The target is a pyridoxamine 5'-phosphate oxidase family protein from unclassified Nocardioides.

Target sequence: MSDTGRLVDIDATESWALVGQQSVCRIAWTSGDGPVVIPVNHVVHDGALWVRTTAYSKMVREVDDVRVAVLVDDLDRTTHLGWSVQLRGIAQVHYHAEEVPEPVRALQTWAPGTRALWVELQPDQVTGRRLVADG

Starting minibinder sequence: LSEEVRELVMEYHEAFVEALANMDDEEDREMYEQAKNMSKEEFVDFFFEQFGGEEDATEEQVARILIKFIRTGERRAAQ

Folding the sequences together gives this model.
């Protein structure tokens, strides 16, 4: 981290735009043996973050109707400047494709071969931060 | 797999298959064709192949999957 960087807030509109430009997020929740965080592919659609995953994922069993946190970022590995967005809220699992908007249904899974499910997050908190150079 | 979880899945076998019969999407139609003639014992193995958790799912987690999966089919049948 540079001695000359500063953090500035990003409003919700810009935060959502940045999240939509990325294809991987990190989703975190409380499991029975403590907090868990994993990377997943996501898309943004109509004010919600969507993840497609396999049905036998422990994540799916544990996040349905449960508060989760999602982090999306893009930080330069050398300068460490860039941005992060945290989304928080109650996640919902959808078991049938007809419950999922058509553009979201096209999201590919990383582990095909079992029934795919979708996780929807309509967050109640969106927190964007940018680390910028002083100048 | 606990015996309680196994019995829960077997108890919901007919409702699960009936819910699938009410769906139109390709994935549910394929699942219906696979499941419609299974015994209850075969259905248990099939359920965990599709939804996972044979070694570590709780009764509550399994019940939630069964109930949410079935409800969509029931709502569709009422339309």
């Amino acid at each position: 981290m540079s001695d000359t960087g500063r953090l500035v807030d990003i409003d919700a509109t810009e935060s959502w735009a940045l999240v939509g430009q990325q294809s991987v997020c990190r989703i975190a929740w409380t499991s029975g043996d403590g907090p868990v965080v994993i990377p997943v592919n996501h898309v943004v659609h109509d004010g919600a973050l969507w993840v497609r995953t396999t049905a036998y994922s422990k994540m799916v069993r544990e996040v349905d109707d449960v508060r989760v946190a999602v982090l999306v970022d893009d930080l330069d590995r050398t300068t460490h400047l860039g941005w992060s967005v945290q989304l928080r809220g109650i996640a919902q699992v959808h078991y049938h494709a007809e419950e999922v908007p058509e553009p979201v249904r096209a999201l590919q899974t990383w582990a095909p071969g079992t029934r795919a499910l979708w996780v929807e997050l309509q967050p109640d908190q969106v927190t964007g931060r940018r680390l910028v150079a002083d100048g | 797999l606990s015996e309680e979880v196994r019995e829960l899945v077997m108890e919901y076998h007919e409702a699960f298959v009936e819910a699938l019969a009410n769906m139109d999407d390709e994935e549910d139609r394929e699942m219906y064709e696979q499941a419609k003639n299974m015994s209850k014992e075969e259905f248990v193995d099939f359920f965990f192949e599709q939804f996972g958790g044979e070694e570590d799912a709780t009764e509550e987690q399994v019940a939630r999957i069964l109930i949410k999966f079935i409800r969509t089919g029931e709502r569709r049948a009422a339309q």

Every structure here is computed, so each effect on binding is a prediction rather than a measurement.

## Step 1: G52F/R76F

In the starting binder, loop residue G52 grazes target Y56 and R61, while R76 in helix 4 forms a salt bridge with target E98. Is G52F/R76F predicted to be enhancing, neutral or detrimental for affinity?

Result: Strongly detrimental. No reliable binding arrangement emerges, and the starting design remains the current lead. Phenylalanine may crowd the glycine loop or be a poor partner for target E98, but the two effects cannot be separated.

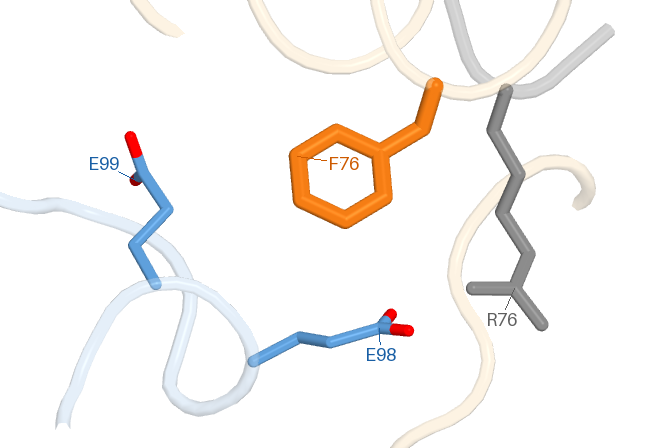
R76F near target E98 and E99, with the old side chain in gray, the new one in orange and target residues in blue. The close-ups each come from a single predicted structure, whose polar contacts are dashed; the text goes by what most predictions agree on, which may be fewer bonds.

## Step 2: E27A/K68R

Binder E27 in helix 2 touches target R115 and hydrogen-bonds to the A116 backbone. Binder K68 in helix 4 pairs with target D64, rests against Y95 and bonds to the V93 backbone. Does E27A/K68R retain, exceed or fall short of the current lead's predicted binding?

Result: It falls far short. The binder's placement becomes uncertain. Alanine cannot make a side-chain hydrogen bond, and arginine may not fit where lysine does, so either could be responsible.

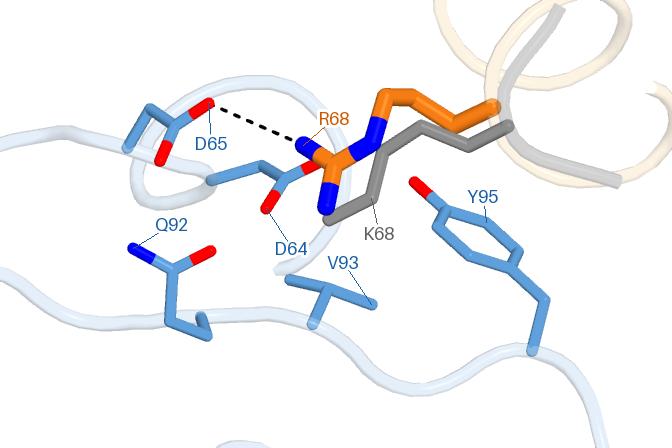
K68R beside target D64, V93 and Y95.

## Step 3: F51L/K68R

The ring of binder F51, in helix 3, lies against target A55, Y95 and R115, while binder K68 holds target D64. Which way does predicted binding move with F51L/K68R?

Result: Sharply downward. The complex has no dependable geometry. Both mutations preserve general chemical character, which suggests that shape matters at one or both positions.

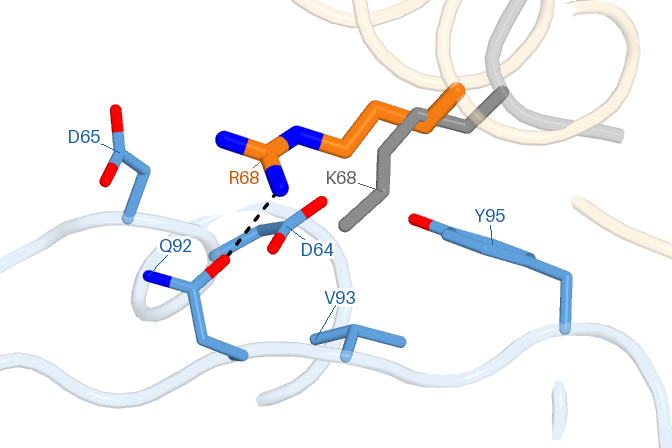
K68R with target D64, D65, Q92, V93 and Y95.

## Step 4: Q50A

Binder Q50 in helix 3 makes only glancing contact with target A55, Y56, T114 and R115. Is Q50A expected to enhance affinity, leave it alone or harm it?

Result: It harms predicted affinity. Alanine still brushes target A55 and R115 but no longer reaches Y56 or T114. The longer, polar glutamine may contribute more than its light contacts suggest.

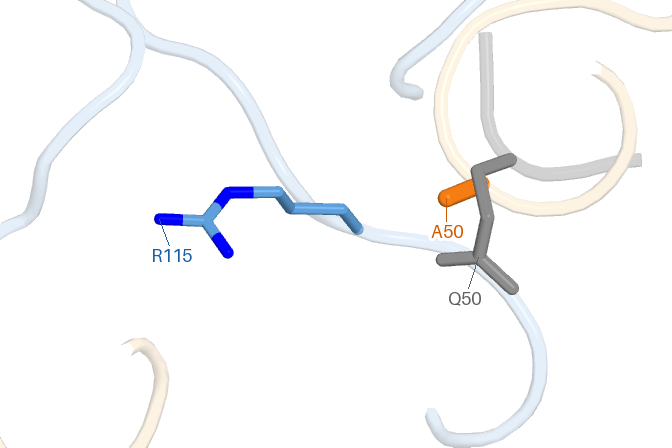
Q50A next to target R115.

## Step 5: F69L

Binder F69 in helix 4 nestles among target Y95, H96 and R115, and its backbone hydrogen-bonds to H96. Does F69L match, beat or trail the current lead in modelled binding?

Result: It trails by a wide margin. The binder no longer settles convincingly on the target. Leucine is hydrophobic too, so the missing ingredient is probably the broad, flat ring, which suits aromatic and arginine neighbours.

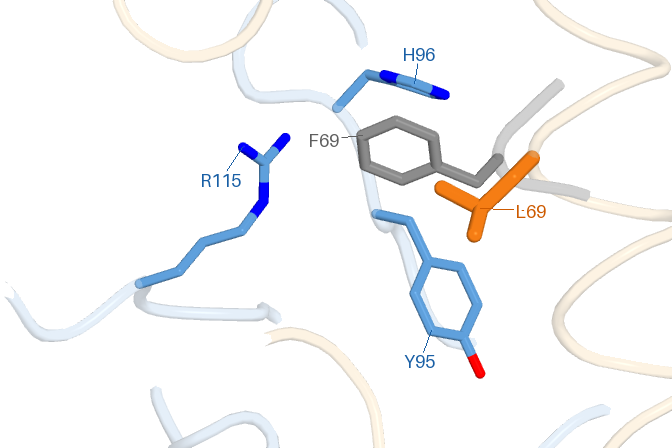
F69L among target Y95, H96 and R115.

## Step 6: I65M

Binder I65 in helix 4 leans on target Y95. In which direction, if any, does I65M shift predicted binding?

Result: Upward, and I65M becomes the current lead. Methionine touches the same tyrosine, so no new partner explains the gain. Its flexible, unbranched side chain may simply fit the ring more comfortably.

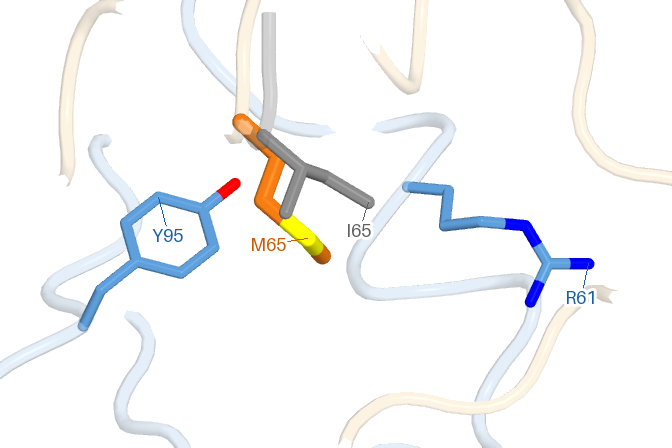
I65M near target R61 and Y95.

## Step 7: F51W

In the new lead, binder F51 sits against target R115 and L117. Is the computed effect of F51W on affinity enhancing, neutral or detrimental?

Result: Detrimental. Tryptophan keeps both partners and adds contact with target Y56, including a hydrogen bond between backbones. Those contacts do not explain the decline, though the larger ring may be harder to accommodate.

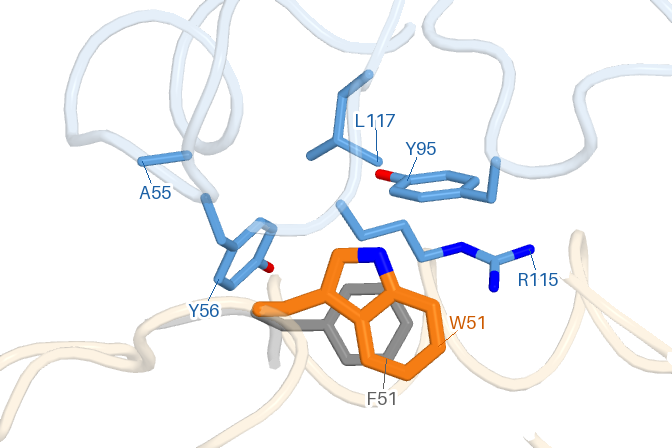
F51W with target Y56, R115 and L117.

## Step 8: E27Q/Q61N

Binder E27 now touches target W110 and R115, and binder Q61 in helix 4 lies along target R61. Is E27Q/Q61N predicted to retain, exceed or fall short of the current lead's binding?

Result: It falls short. Q27 keeps target R115 and bonds to the A116 backbone but loses W110, while N61 still meets target R61. Removing a negative charge beside an arginine could cost something, as could shortening the amide side chain.

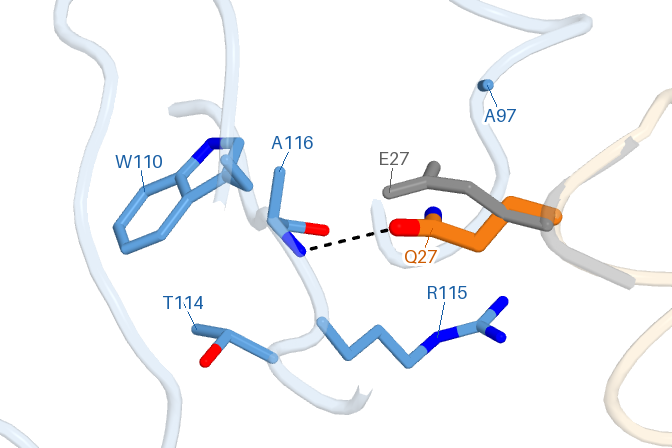
E27Q near target W110, R115 and A116.

## Step 9: Q61S

This time binder Q61, the neighbour of target R61, changes alone. Does Q61S send modelled binding up, down or nowhere?

Result: Steeply down. Serine still touches target R61, so the loss is not obvious from the contacts. Glutamine's length may let it cover the arginine better, an idea that also fits the asparagine variant.

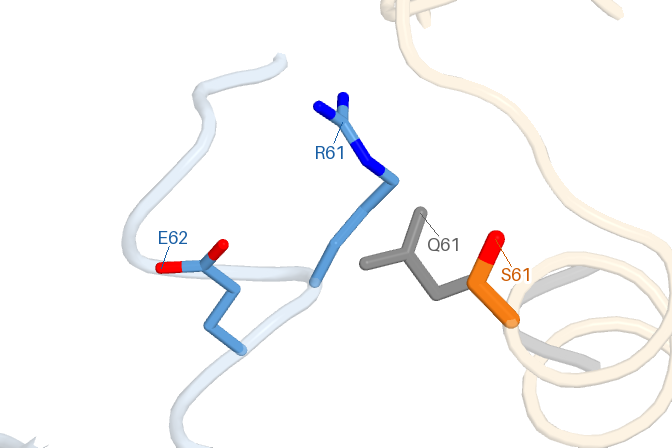
Q61S beside target R61 and E62.

## Step 10: Q50K/F69K

Binder Q50 now shares a backbone hydrogen bond with target R115, and binder F69 sits among target Y95, H96 and R115. How does Q50K/F69K rate for predicted affinity: enhancing, neutral or detrimental?

Result: Severely detrimental. No trustworthy bound structure is found. Losing the ring is a plausible cause, given F69L, but adding positive charges near target R115 could also hurt.

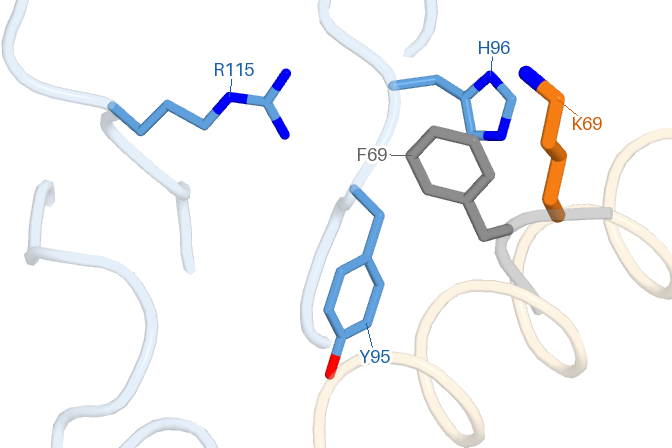
F69K with target Y95, H96 and R115.

## Step 11: M23E

Binder loop residue M23 rests against target H96 and E98. Does M23E keep, surpass or fall below the current lead's computed binding?

Result: It falls far below. The binder's position is no longer well defined. A likely reason is that glutamate replaces a nonpolar contact with a negative charge next to the acidic target E98.

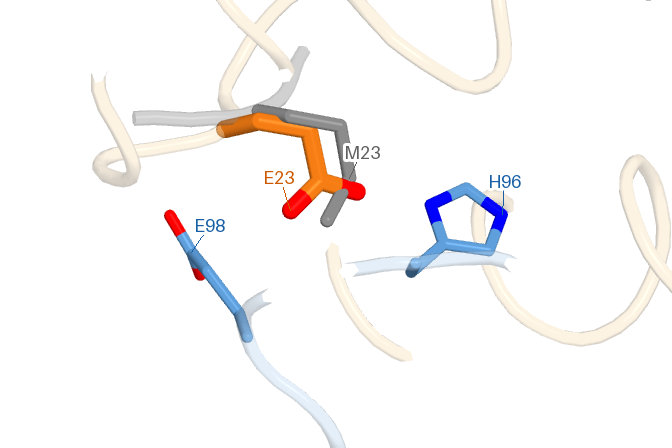
M23E next to target H96 and E98.

## Step 12: F51L/G53D

Binder F51 contacts target R115 and L117, while G53 in the following binder loop skims target R61. Which direction does predicted binding take with F51L/G53D?

Result: Far downward. L51 only grazes its target neighbours, and D53 forms no salt bridge with target R61. Binder A57 gains contact with that arginine, while binder R64 stops resting on target D64. Looser packing at position 51 is a reasonable suspect, though it is not isolated here.

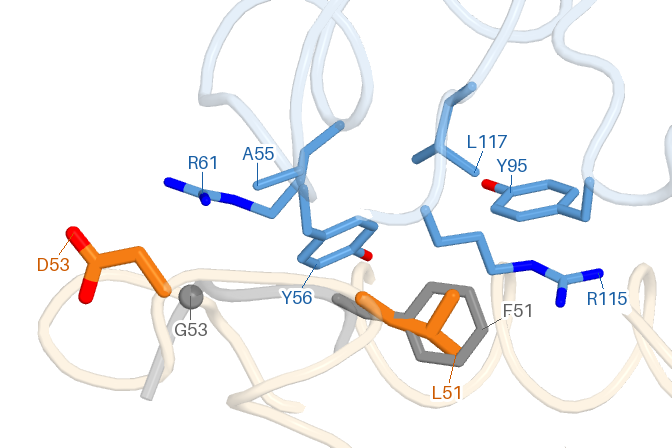
F51L/G53D near target Y56, R61, R115 and L117.

## Step 13: F51A

Binder F51, which meets target R115 and L117, is now the only position changed. Is F51A predicted to be helpful, neutral or harmful for affinity?

Result: Very harmful. Alanine touches target Y56 but gives up R115 and L117, and a new contact between binder A57 and target R61 does not compensate. With smaller and larger replacements all faring worse, phenylalanine appears to be the best fit among those tried.

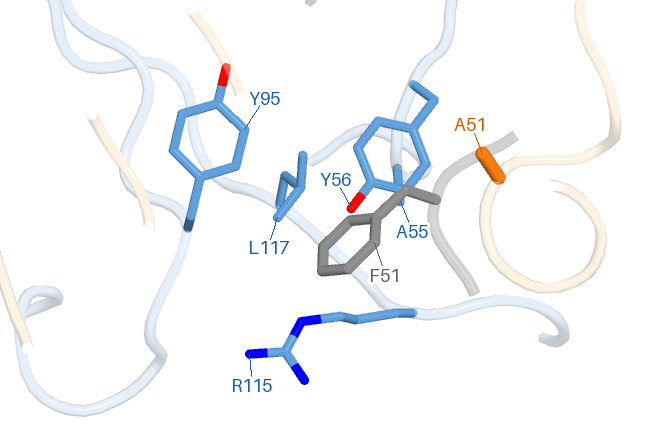
F51A with target Y56, R115 and L117.

## Step 14: D25N/F69Y

Binder loop residue D25 touches target A97 and lies near the similarly charged E98. Binder F69 occupies its site by target Y95, H96 and R115. Does D25N/F69Y retain, exceed or fall short of the current lead's modelled binding?

Result: It falls a long way short. There is no credible docked arrangement. The site may lack room for tyrosine's hydroxyl, although a cost from D25N cannot be excluded.

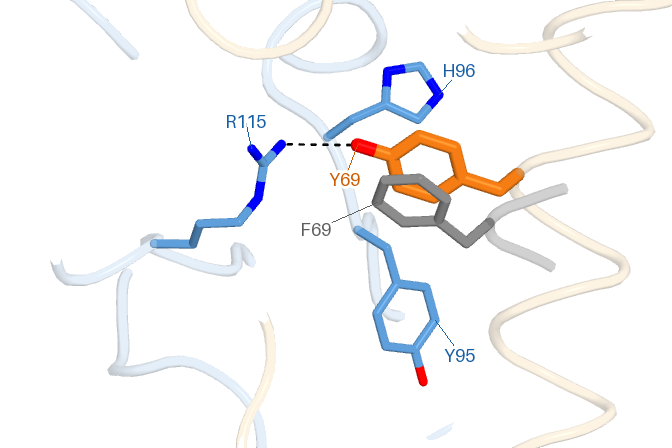
F69Y among target Y95, H96 and R115.

## Step 15: E26P/D45E

Neither binder E26 in helix 2 nor D45 in helix 3 touches the target consistently. Where does E26P/D45E take predicted binding?

Result: Upward, and both mutations join I65M in the current lead. Neither new residue makes a lasting target contact. Elsewhere, binder D25 no longer sits close to target E98, and binder K68 loses a hydrogen bond to target Q92. Proline near the start of helix 2 might steady the adjoining loop and ease charge repulsion, but neither mutation can be credited alone.

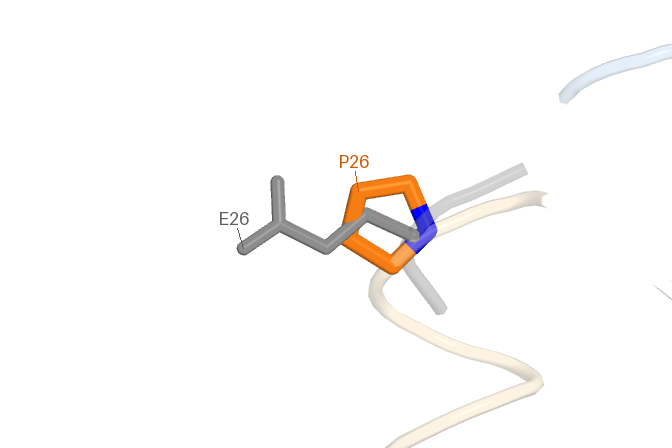
E26P, with no target residue close enough to be drawn.

## Step 16: T72D/R76L

Binder T72 in helix 4 contacts target H96, E98 and E99, hydrogen-bonding to the last. Binder R76 forms its salt bridge with target E98. Is the expected effect of T72D/R76L on affinity enhancing, neutral or detrimental?

Result: Detrimental. L76 settles against target H96 and E99, but D72 puts a negative charge beside that same glutamate. Binder D24 also approaches the acidic target E98. Repulsion may outweigh the gains, which include a salt bridge from binder D25 to target R105.

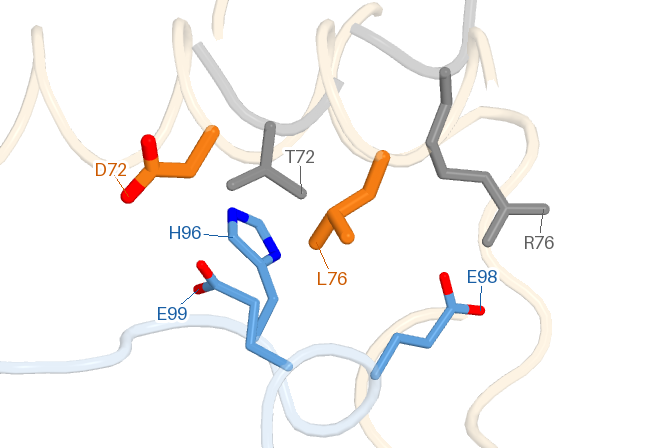
T72D/R76L beside target H96, E98 and E99.

## Step 17: G53V/R76L

Binder G53 lightly brushes target S57 and R61, and binder R76 still pairs with target E98. Is G53V/R76L predicted to equal, exceed or lag behind the current lead's binding?

Result: It exceeds it, and both mutations are carried forward. V53 rests on target Y56, and L76 on target H96 and E98. Binder G52 and E54 gain hydrogen bonds to the backbones of target Y56 and K58, respectively. A better-seated loop may offset the lost salt bridge and other losses, such as binder D28's bond to target H96, though each mutation's share is unknown.

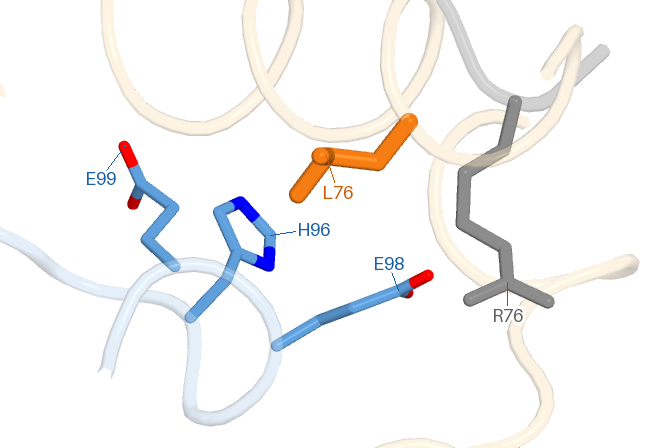
R76L near target H96, E98 and E99.

## Step 18: N37A/T72D

Binder loop residue N37 has no persistent target contact, while binder T72 lies against target H96 and E99. Which way does computed binding go with N37A/T72D?

Result: Downward. A37 stays out of the interface, and D72 trades threonine's packing for a like charge near target E99. Binder E54 also loses its bond to target K58. Both variants containing T72D decline, which points to repulsion without proving it.

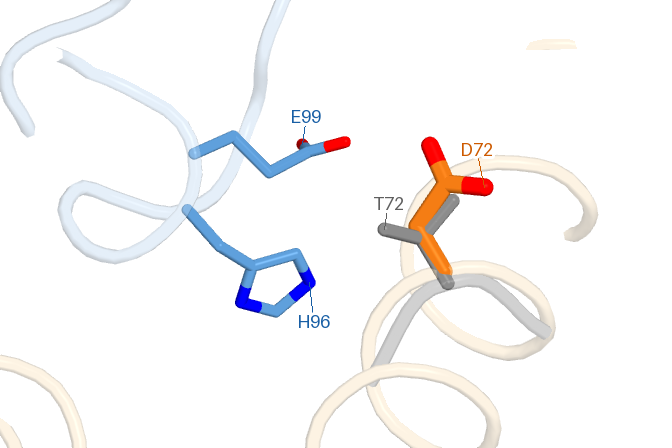
T72D next to target H96 and E99.

## What the target wants from a binder

The best design carries E26P/D45E/G53V/I65M/R76L. It is predicted to bind far better than the start, and its interface is modelled with confidence.

Final sequence: LSEEVRELVMEYHEAFVEALANMDDPEDREMYEQAKNMSKEEFVEFFFEQFGVEEDATEEQVARMLIKFIRTGERLAAQ

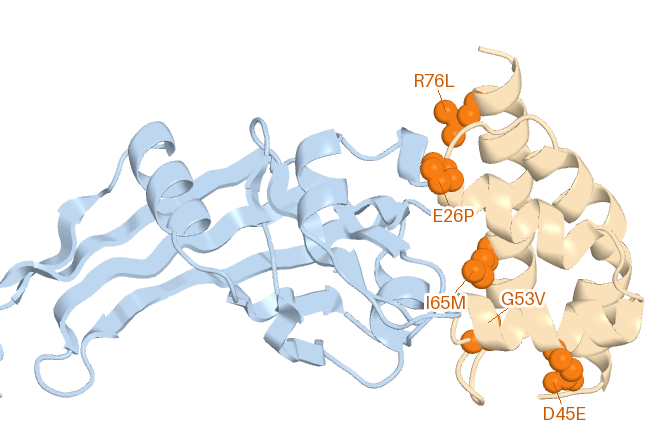
The whole final complex, with the target in pale blue, the binder in pale orange and side chains that differ from the start as orange spheres.

The predictions favor a core built on binder F51, against target R115 and L117, and binder F69, among target Y95, H96 and R115. Every variant that replaces either phenylalanine fares worse, even with another aromatic. Nearby, methionine is preferred to isoleucine at binder position 65, where it finally reaches target Y56 and Y95.

Around that core, the models favor keeping glutamine at binder positions 50 and 61 and methionine at 23. The best design also matches charges, pairing binder D25 with target R105, D28 with target R115, E54 and D56 with target R61, and K68 with target D64, although none of these is tested alone. Valine at binder position 53 and leucine at 76 are favored as a pair, as are P26 and E45 outside the contact surface.

The predictions argue against resizing the binder's two phenylalanines, shortening its interface glutamines, or placing acidic side chains at binder positions 23 and 72, where they face target E98 and E99.